# Nanobody mutations against an antirestriction protein

The target was an antirestriction protein from Actinomycetaceae, possibly a single domain of it.

Target sequence: MNENTQEAFEAWVDSGMAEPRRFDESYQGYWPSFQDYLAEEVEEMQRSWTEEAVRYFDWNLYERDQLHSYTVCDAPNGGVYVFLDL

Starting nanobody, numbered sequentially along the chain: QVQLQESGGGLVQAGGSLRLSCAASGHTNNLNAMGWFRQAPGKEREFVGAINLVGTKTSYADSVKDRFTISRDNAKNTVYLEMNNLKPEDTAVYYCAARYGLSVRDLKPEEIDYWGQGTQVTVSS

All structures and outcomes here were computed, and none was measured experimentally.

## Thr56→Arg

Predicted binding strength for the Thr56→Arg design was far lower than for the baseline, the best design so far, which here was the starting nanobody. In CDR2, Thr56 had rested against the target's helical Asp36 and hydrogen-bonded to it through both backbone and side chain. Arginine gave no reliable binding geometry. Although its charge complements aspartate, it probably could not replace the close fit of a short hydroxyl side chain.

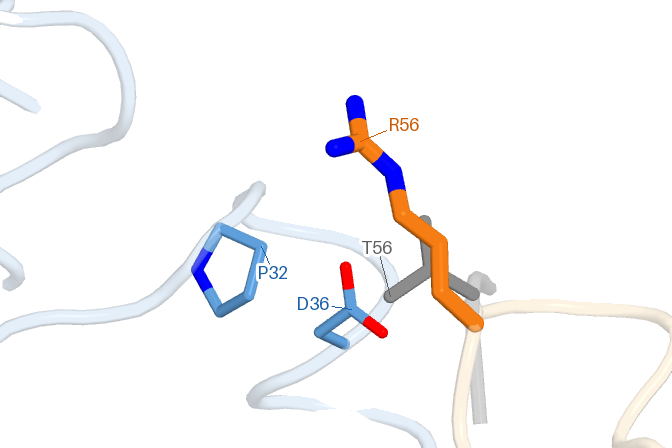
Thr56→Arg beside target Pro32 and Asp36, with the old side chain in gray, the new one in orange and target residues in blue. Throughout, dashed lines are the polar contacts of just the one model drawn; some don't hold up in repeat predictions, and the text doesn't count them.

## Asn32→Arg

Asn32→Arg left modelled binding about the same, and the baseline stood. Asparagine at this CDR1 position had only grazed the target's Trp59, whereas arginine lay against the ring. Meanwhile, the binder's Tyr100 lost its packing on target Val54, which may have offset the gain.

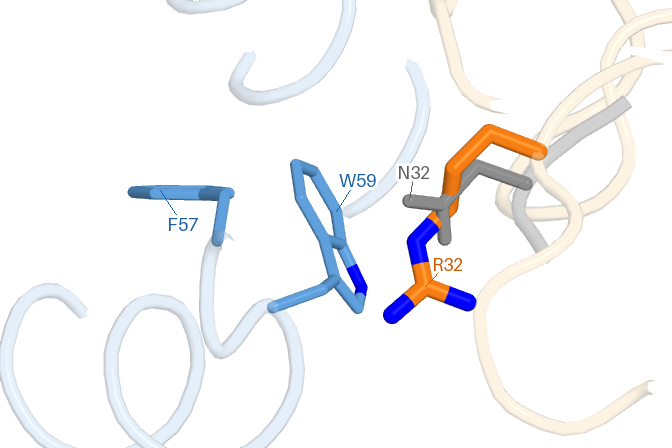
Asn32→Arg with target Phe57 and Trp59.

## Arg99→Asn

Arg99→Asn amounted to a large downgrade in predicted binding. Arg99, in CDR3, had made no lasting contact with the target, yet without it the complex could not be modelled with confidence. The contacts did not explain this, though the arginine may have supported the loop's shape.

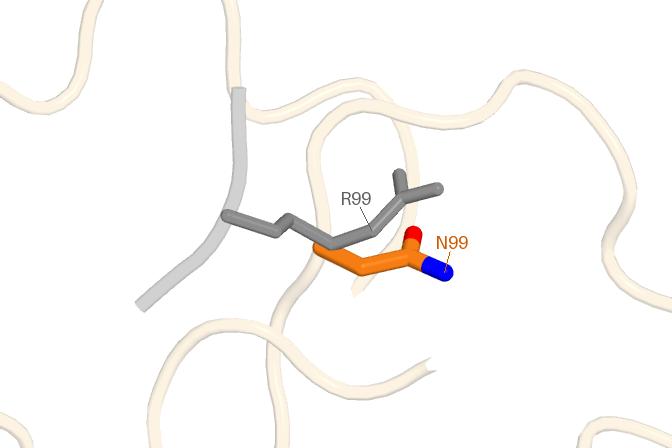
Arg99→Asn, with no target residue near enough to draw.

## Leu102→Tyr

I'd call Leu102→Tyr a heavy loss for expected binding. Leu102, in CDR3, had nestled against the target's Ala39, Val42 and Trp59, while its backbone hydrogen-bonded to Gln46. The tyrosine design had no dependable placement on the target, suggesting that a rigid, hydroxyl-bearing ring fitted this nonpolar patch poorly.

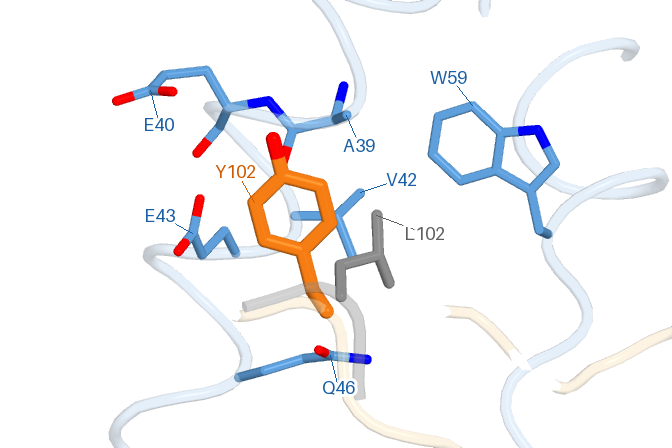
Leu102→Tyr laid onto the earlier design's pose, with target Ala39, Glu40, Val42, Glu43, Gln46 and Trp59.

## Ser103→Thr

The Ser103→Thr mutation seemed to do little to predicted binding and was not kept. Serine in CDR3 had both packed against and hydrogen-bonded to the target's Glu43, which threonine hardly reached. Giving up that hydrogen bond apparently cost little.

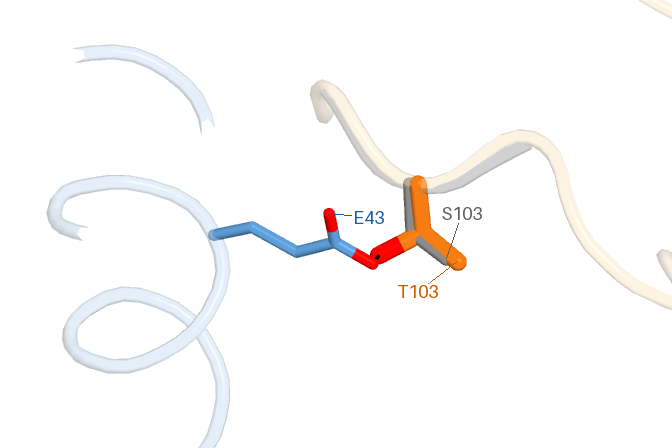
Ser103→Thr with target Glu43.

## Asn32→Leu

Computed binding strength for the Asn32→Leu design was higher than for the baseline, so it became the new baseline. Leucine turned asparagine's glancing contact with target Trp59 into proper packing. Arginine had also reached that ring, but leucine did so without displacing the binder's Tyr100 from target Val54. A compact hydrophobic side chain probably suited this aromatic surface better than a polar or charged one.

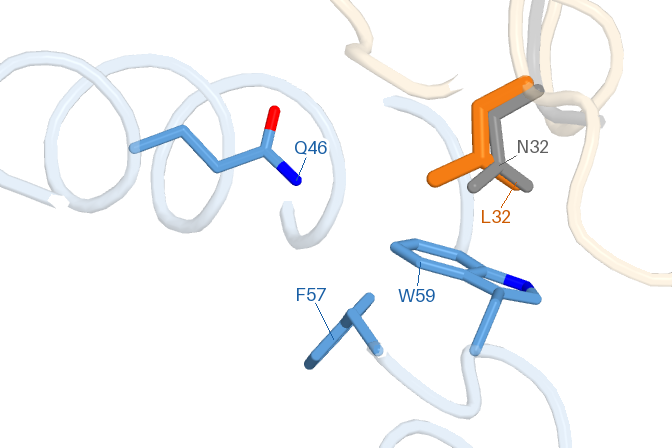
Asn32→Leu with target Gln46, Phe57 and Trp59.

## Val54→Phe

Val54→Phe produced much weaker predicted binding. The binder's Val54, in CDR2, had packed on the target's Trp59, and phenylalanine left the docking uncertain. Both side chains are hydrophobic, so the likely problem was too little room for a ring.

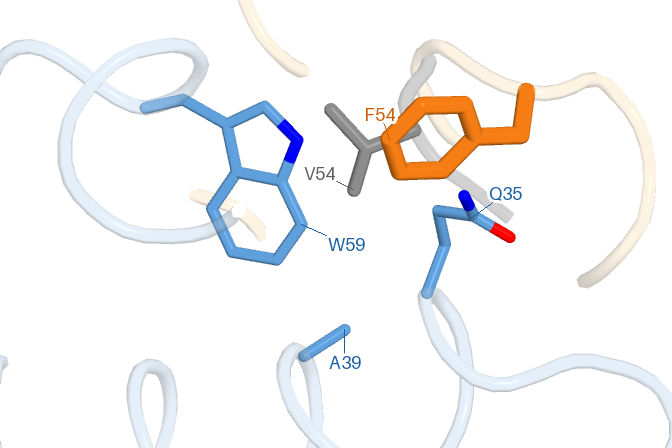
Binder Val54→Phe with target Gln35, Ala39 and Trp59.

## Leu102→Phe

Leu102→Phe was a steep downgrade in modelled binding. Phenylalanine retained leucine's packing on target Ala39, Val42, Glu43 and Trp59 and the backbone hydrogen bond to Gln46, while the binder's Val54 gained contact with target Gln35. These contacts did not account for the drop. Taken with the tyrosine design, however, it suggested that the site disfavored aromatic rings, with or without a hydroxyl.

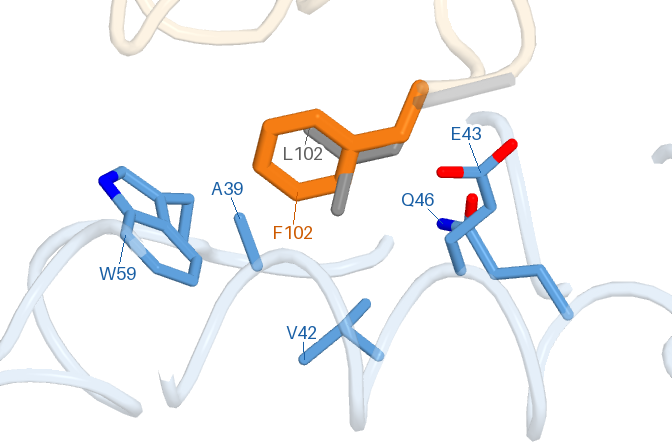
Leu102→Phe with target Ala39, Val42, Glu43, Gln46 and Trp59.

## Tyr100→Glu

I'd count Tyr100→Glu as a major setback for predicted binding. The CDR3 tyrosine had lain across the target's Val54 and Arg55, and no convincing complex emerged with glutamate. A possible charge pair with Arg55 was apparently no substitute for the broad face of the ring.

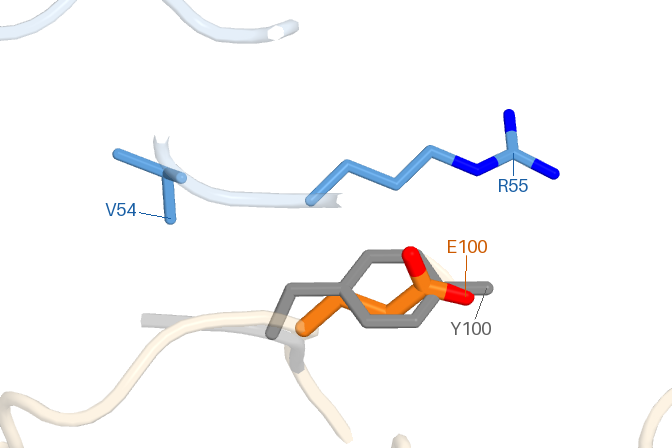
Tyr100→Glu laid onto the earlier design's pose, with target Val54 and Arg55.

## Ser103→Ala

The Ser103→Ala mutation was predicted to help, and it joined Leu32 in the baseline. Alanine gave up serine's hydrogen bond to target Glu43 but still packed against that residue. Threonine had lost most of the packing as well, so a small side chain sitting close to Glu43 seemed to matter more than a hydroxyl.

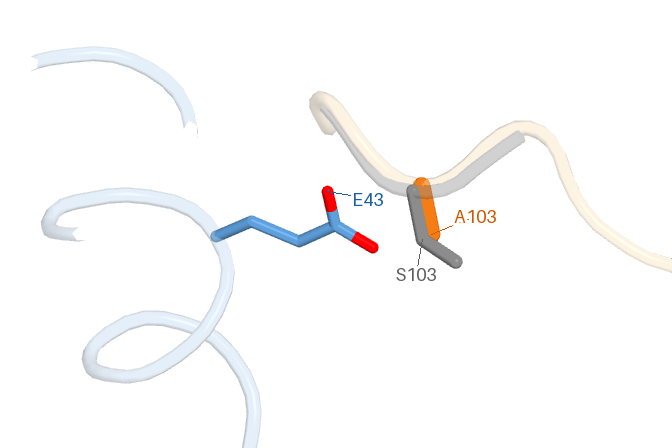
Ser103→Ala with target Glu43.

## Gly101→His

Expected binding strength for the Gly101→His design fell far below the baseline's. Glycine in CDR3 had only brushed the target's Gln46 and Val54. Histidine packed on both, and the binder's Tyr100 gained a backbone hydrogen bond to Gln46, but its Leu32 came away from target Trp59. Accommodating the rigid ring may have cost more at Trp59 than it returned locally.

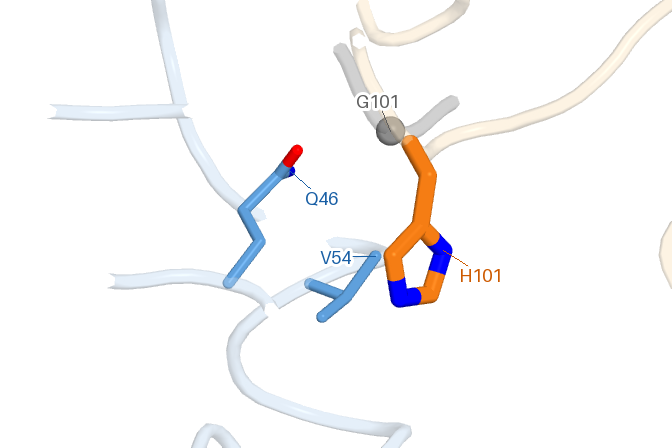
Gly101→His with target Gln46 and Val54.

## Leu102→Met

Leu102→Met produced essentially unaltered binding in the predictions, so leucine stayed. Methionine preserved the packing on target Ala39, Val42 and Glu43 and the backbone bond to Gln46. It also reached Trp59, which leucine did not in this baseline's model, and the binder's Leu32 picked up target Phe57. A flexible nonpolar chain seemed to fit where rings had not, though the added contacts brought no evident benefit.

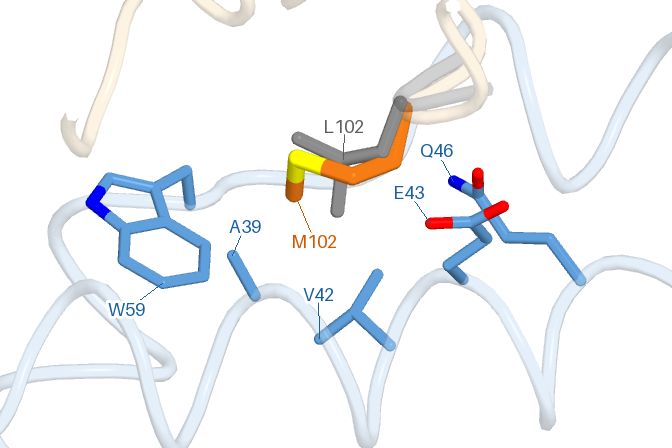
Leu102→Met with target Ala39, Val42, Glu43, Gln46 and Trp59.

## Asn52→Arg

Asn52→Arg was an upgrade to predicted binding and was carried forward with Leu32 and Ala103. Asparagine in CDR2 had scarcely met the target's Ala39. Arginine packed on it and formed salt bridges with Glu40 and Glu43, while the binder's Lys57 released Glu43 and kept Glu40. The binder's Leu32 also gained target Phe57, and the backbone of its Gly55 hydrogen-bonded to target Gln35. Arginine probably suited this acidic helix because its stem could cover the alanine while its charged tip reached the glutamates.

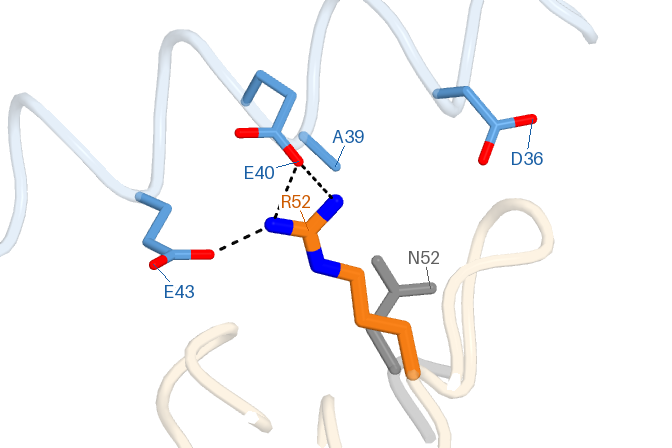
Asn52→Arg with target Asp36, Ala39, Glu40 and Glu43.

## Tyr100→Asp

I'd call Tyr100→Asp a severe loss for computed binding. Aspartate still touched target Arg55 but lost tyrosine's contact with target Val54. Elsewhere in the binder, Asn30 lost its hydrogen bond to the Arg55 backbone, Leu32 left Phe57, and the Leu102 backbone let go of Gln46, although Lys57 regained its salt bridge to Glu43. With both acidic replacements faring badly, the tyrosine ring appeared to brace the surrounding interface.

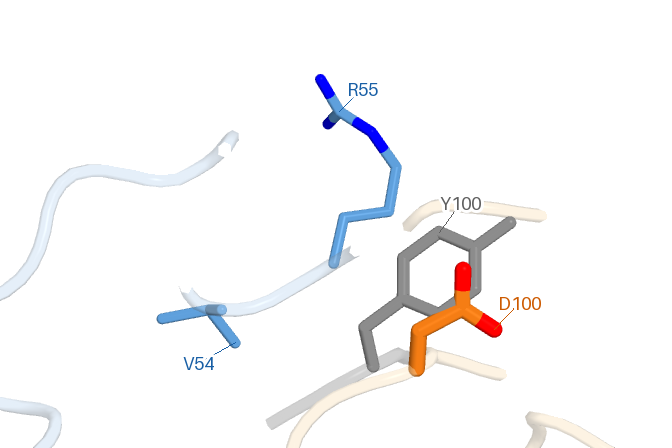
Tyr100→Asp with target Val54 and Arg55.

## Gly101→Gln

The Gly101→Gln mutation seemed to make little difference to modelled binding, and glycine was retained. Like histidine, glutamine packed on target Gln46 and Val54, which glycine had only skimmed, and brought a backbone hydrogen bond from the binder's Tyr100 to Gln46. This time Leu32 stayed on target Trp59. Glutamine's flexibility may have made it tolerable, though the baseline had also changed since the histidine design.

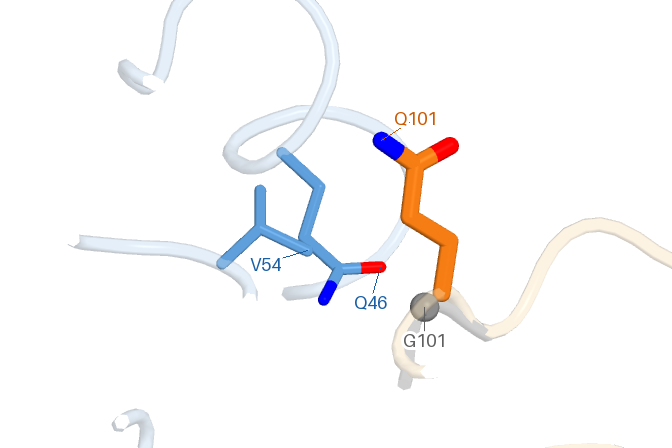
Gly101→Gln with target Gln46 and Val54.

## Leu32→Phe

Predicted binding strength for the Leu32→Phe design was lower than for the baseline. Leucine had packed on both Phe57, in a target loop, and Trp59, whereas phenylalanine kept only Trp59. The flat ring probably matched this aromatic pair less well than leucine's branched shape.

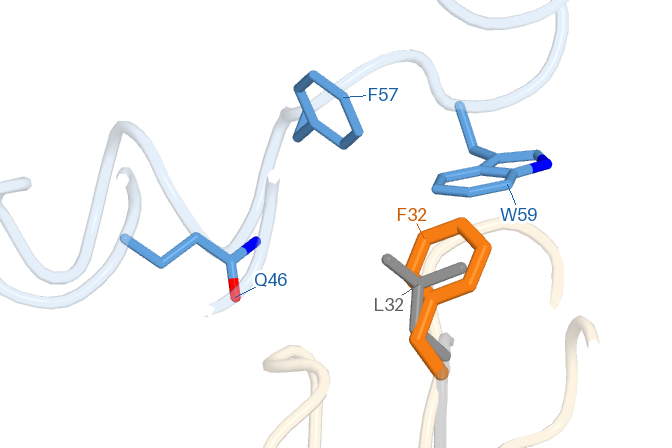
Leu32→Phe with target Gln46, Phe57 and Trp59.

## Leu102→Val

Leu102→Val produced about the same expected binding, leaving the baseline in place. The shorter valine lost target Ala39 and Trp59 but kept Val42, Glu43 and the backbone bond to Gln46. Across the replacements here, avoiding a ring seemed more important than covering the whole patch.

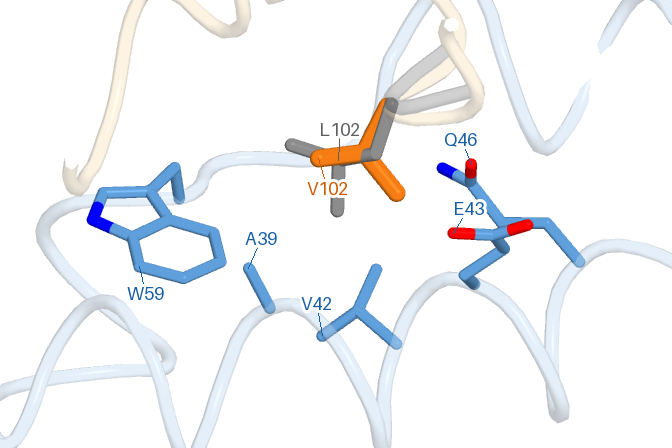
Leu102→Val with target Ala39, Val42, Glu43, Gln46 and Trp59.

## The resulting design and what the target favored

The best design combined Asn32→Leu, Ser103→Ala and Asn52→Arg. Its interface was modelled with confidence, and it was predicted to bind far better than the starting nanobody.

Final sequence: QVQLQESGGGLVQAGGSLRLSCAASGHTNNLLAMGWFRQAPGKEREFVGAIRLVGTKTSYADSVKDRFTISRDNAKNTVYLEMNNLKPEDTAVYYCAARYGLAVRDLKPEEIDYWGQGTQVTVSS

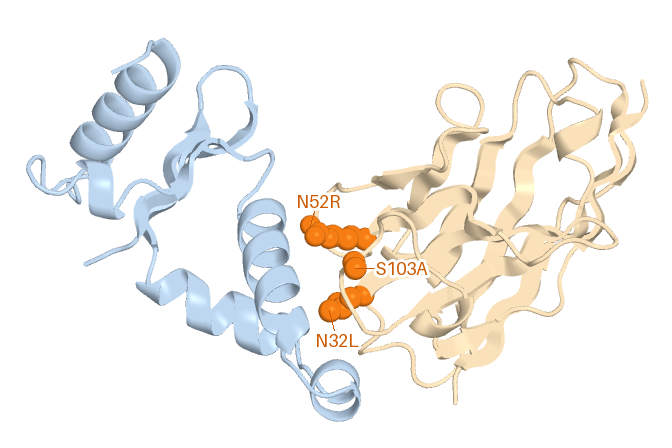
The whole final complex, with the target in pale blue, the binder in pale orange and side chains that differ from the start as orange spheres.

The predictions favored non-aromatic hydrophobic side chains around the target's Trp59. On the binder, that meant leucine at 32, which also reached target Phe57, valine at 54, and leucine at 102, where methionine or valine served about as well. The ring worth keeping was the binder's Tyr100, lying across target Val54 and Arg55, with its Asn30 bonded to the Arg55 backbone.

Along the target's acidic helix, they favored the binder's Arg52 paired with Glu40 and Glu43, a short hydrogen-bonding Thr56 on Asp36, and a small Ala103 against Glu43. The binder's Lys57 added a salt bridge to Glu40, and its backbone at Gly55 and Leu102 held target Gln35 and Gln46, respectively. Position 101 did as well with glycine as with glutamine.

The binder mutations to avoid, by these predictions, were aromatic rings at 32, 54 and 102, histidine at 101, acidic residues at 100, arginine at 56, and asparagine in place of Arg99, despite its lack of steady target contact. Extra contacts alone did not reliably improve predicted binding, so the fit of each side chain appeared to matter more than its reach.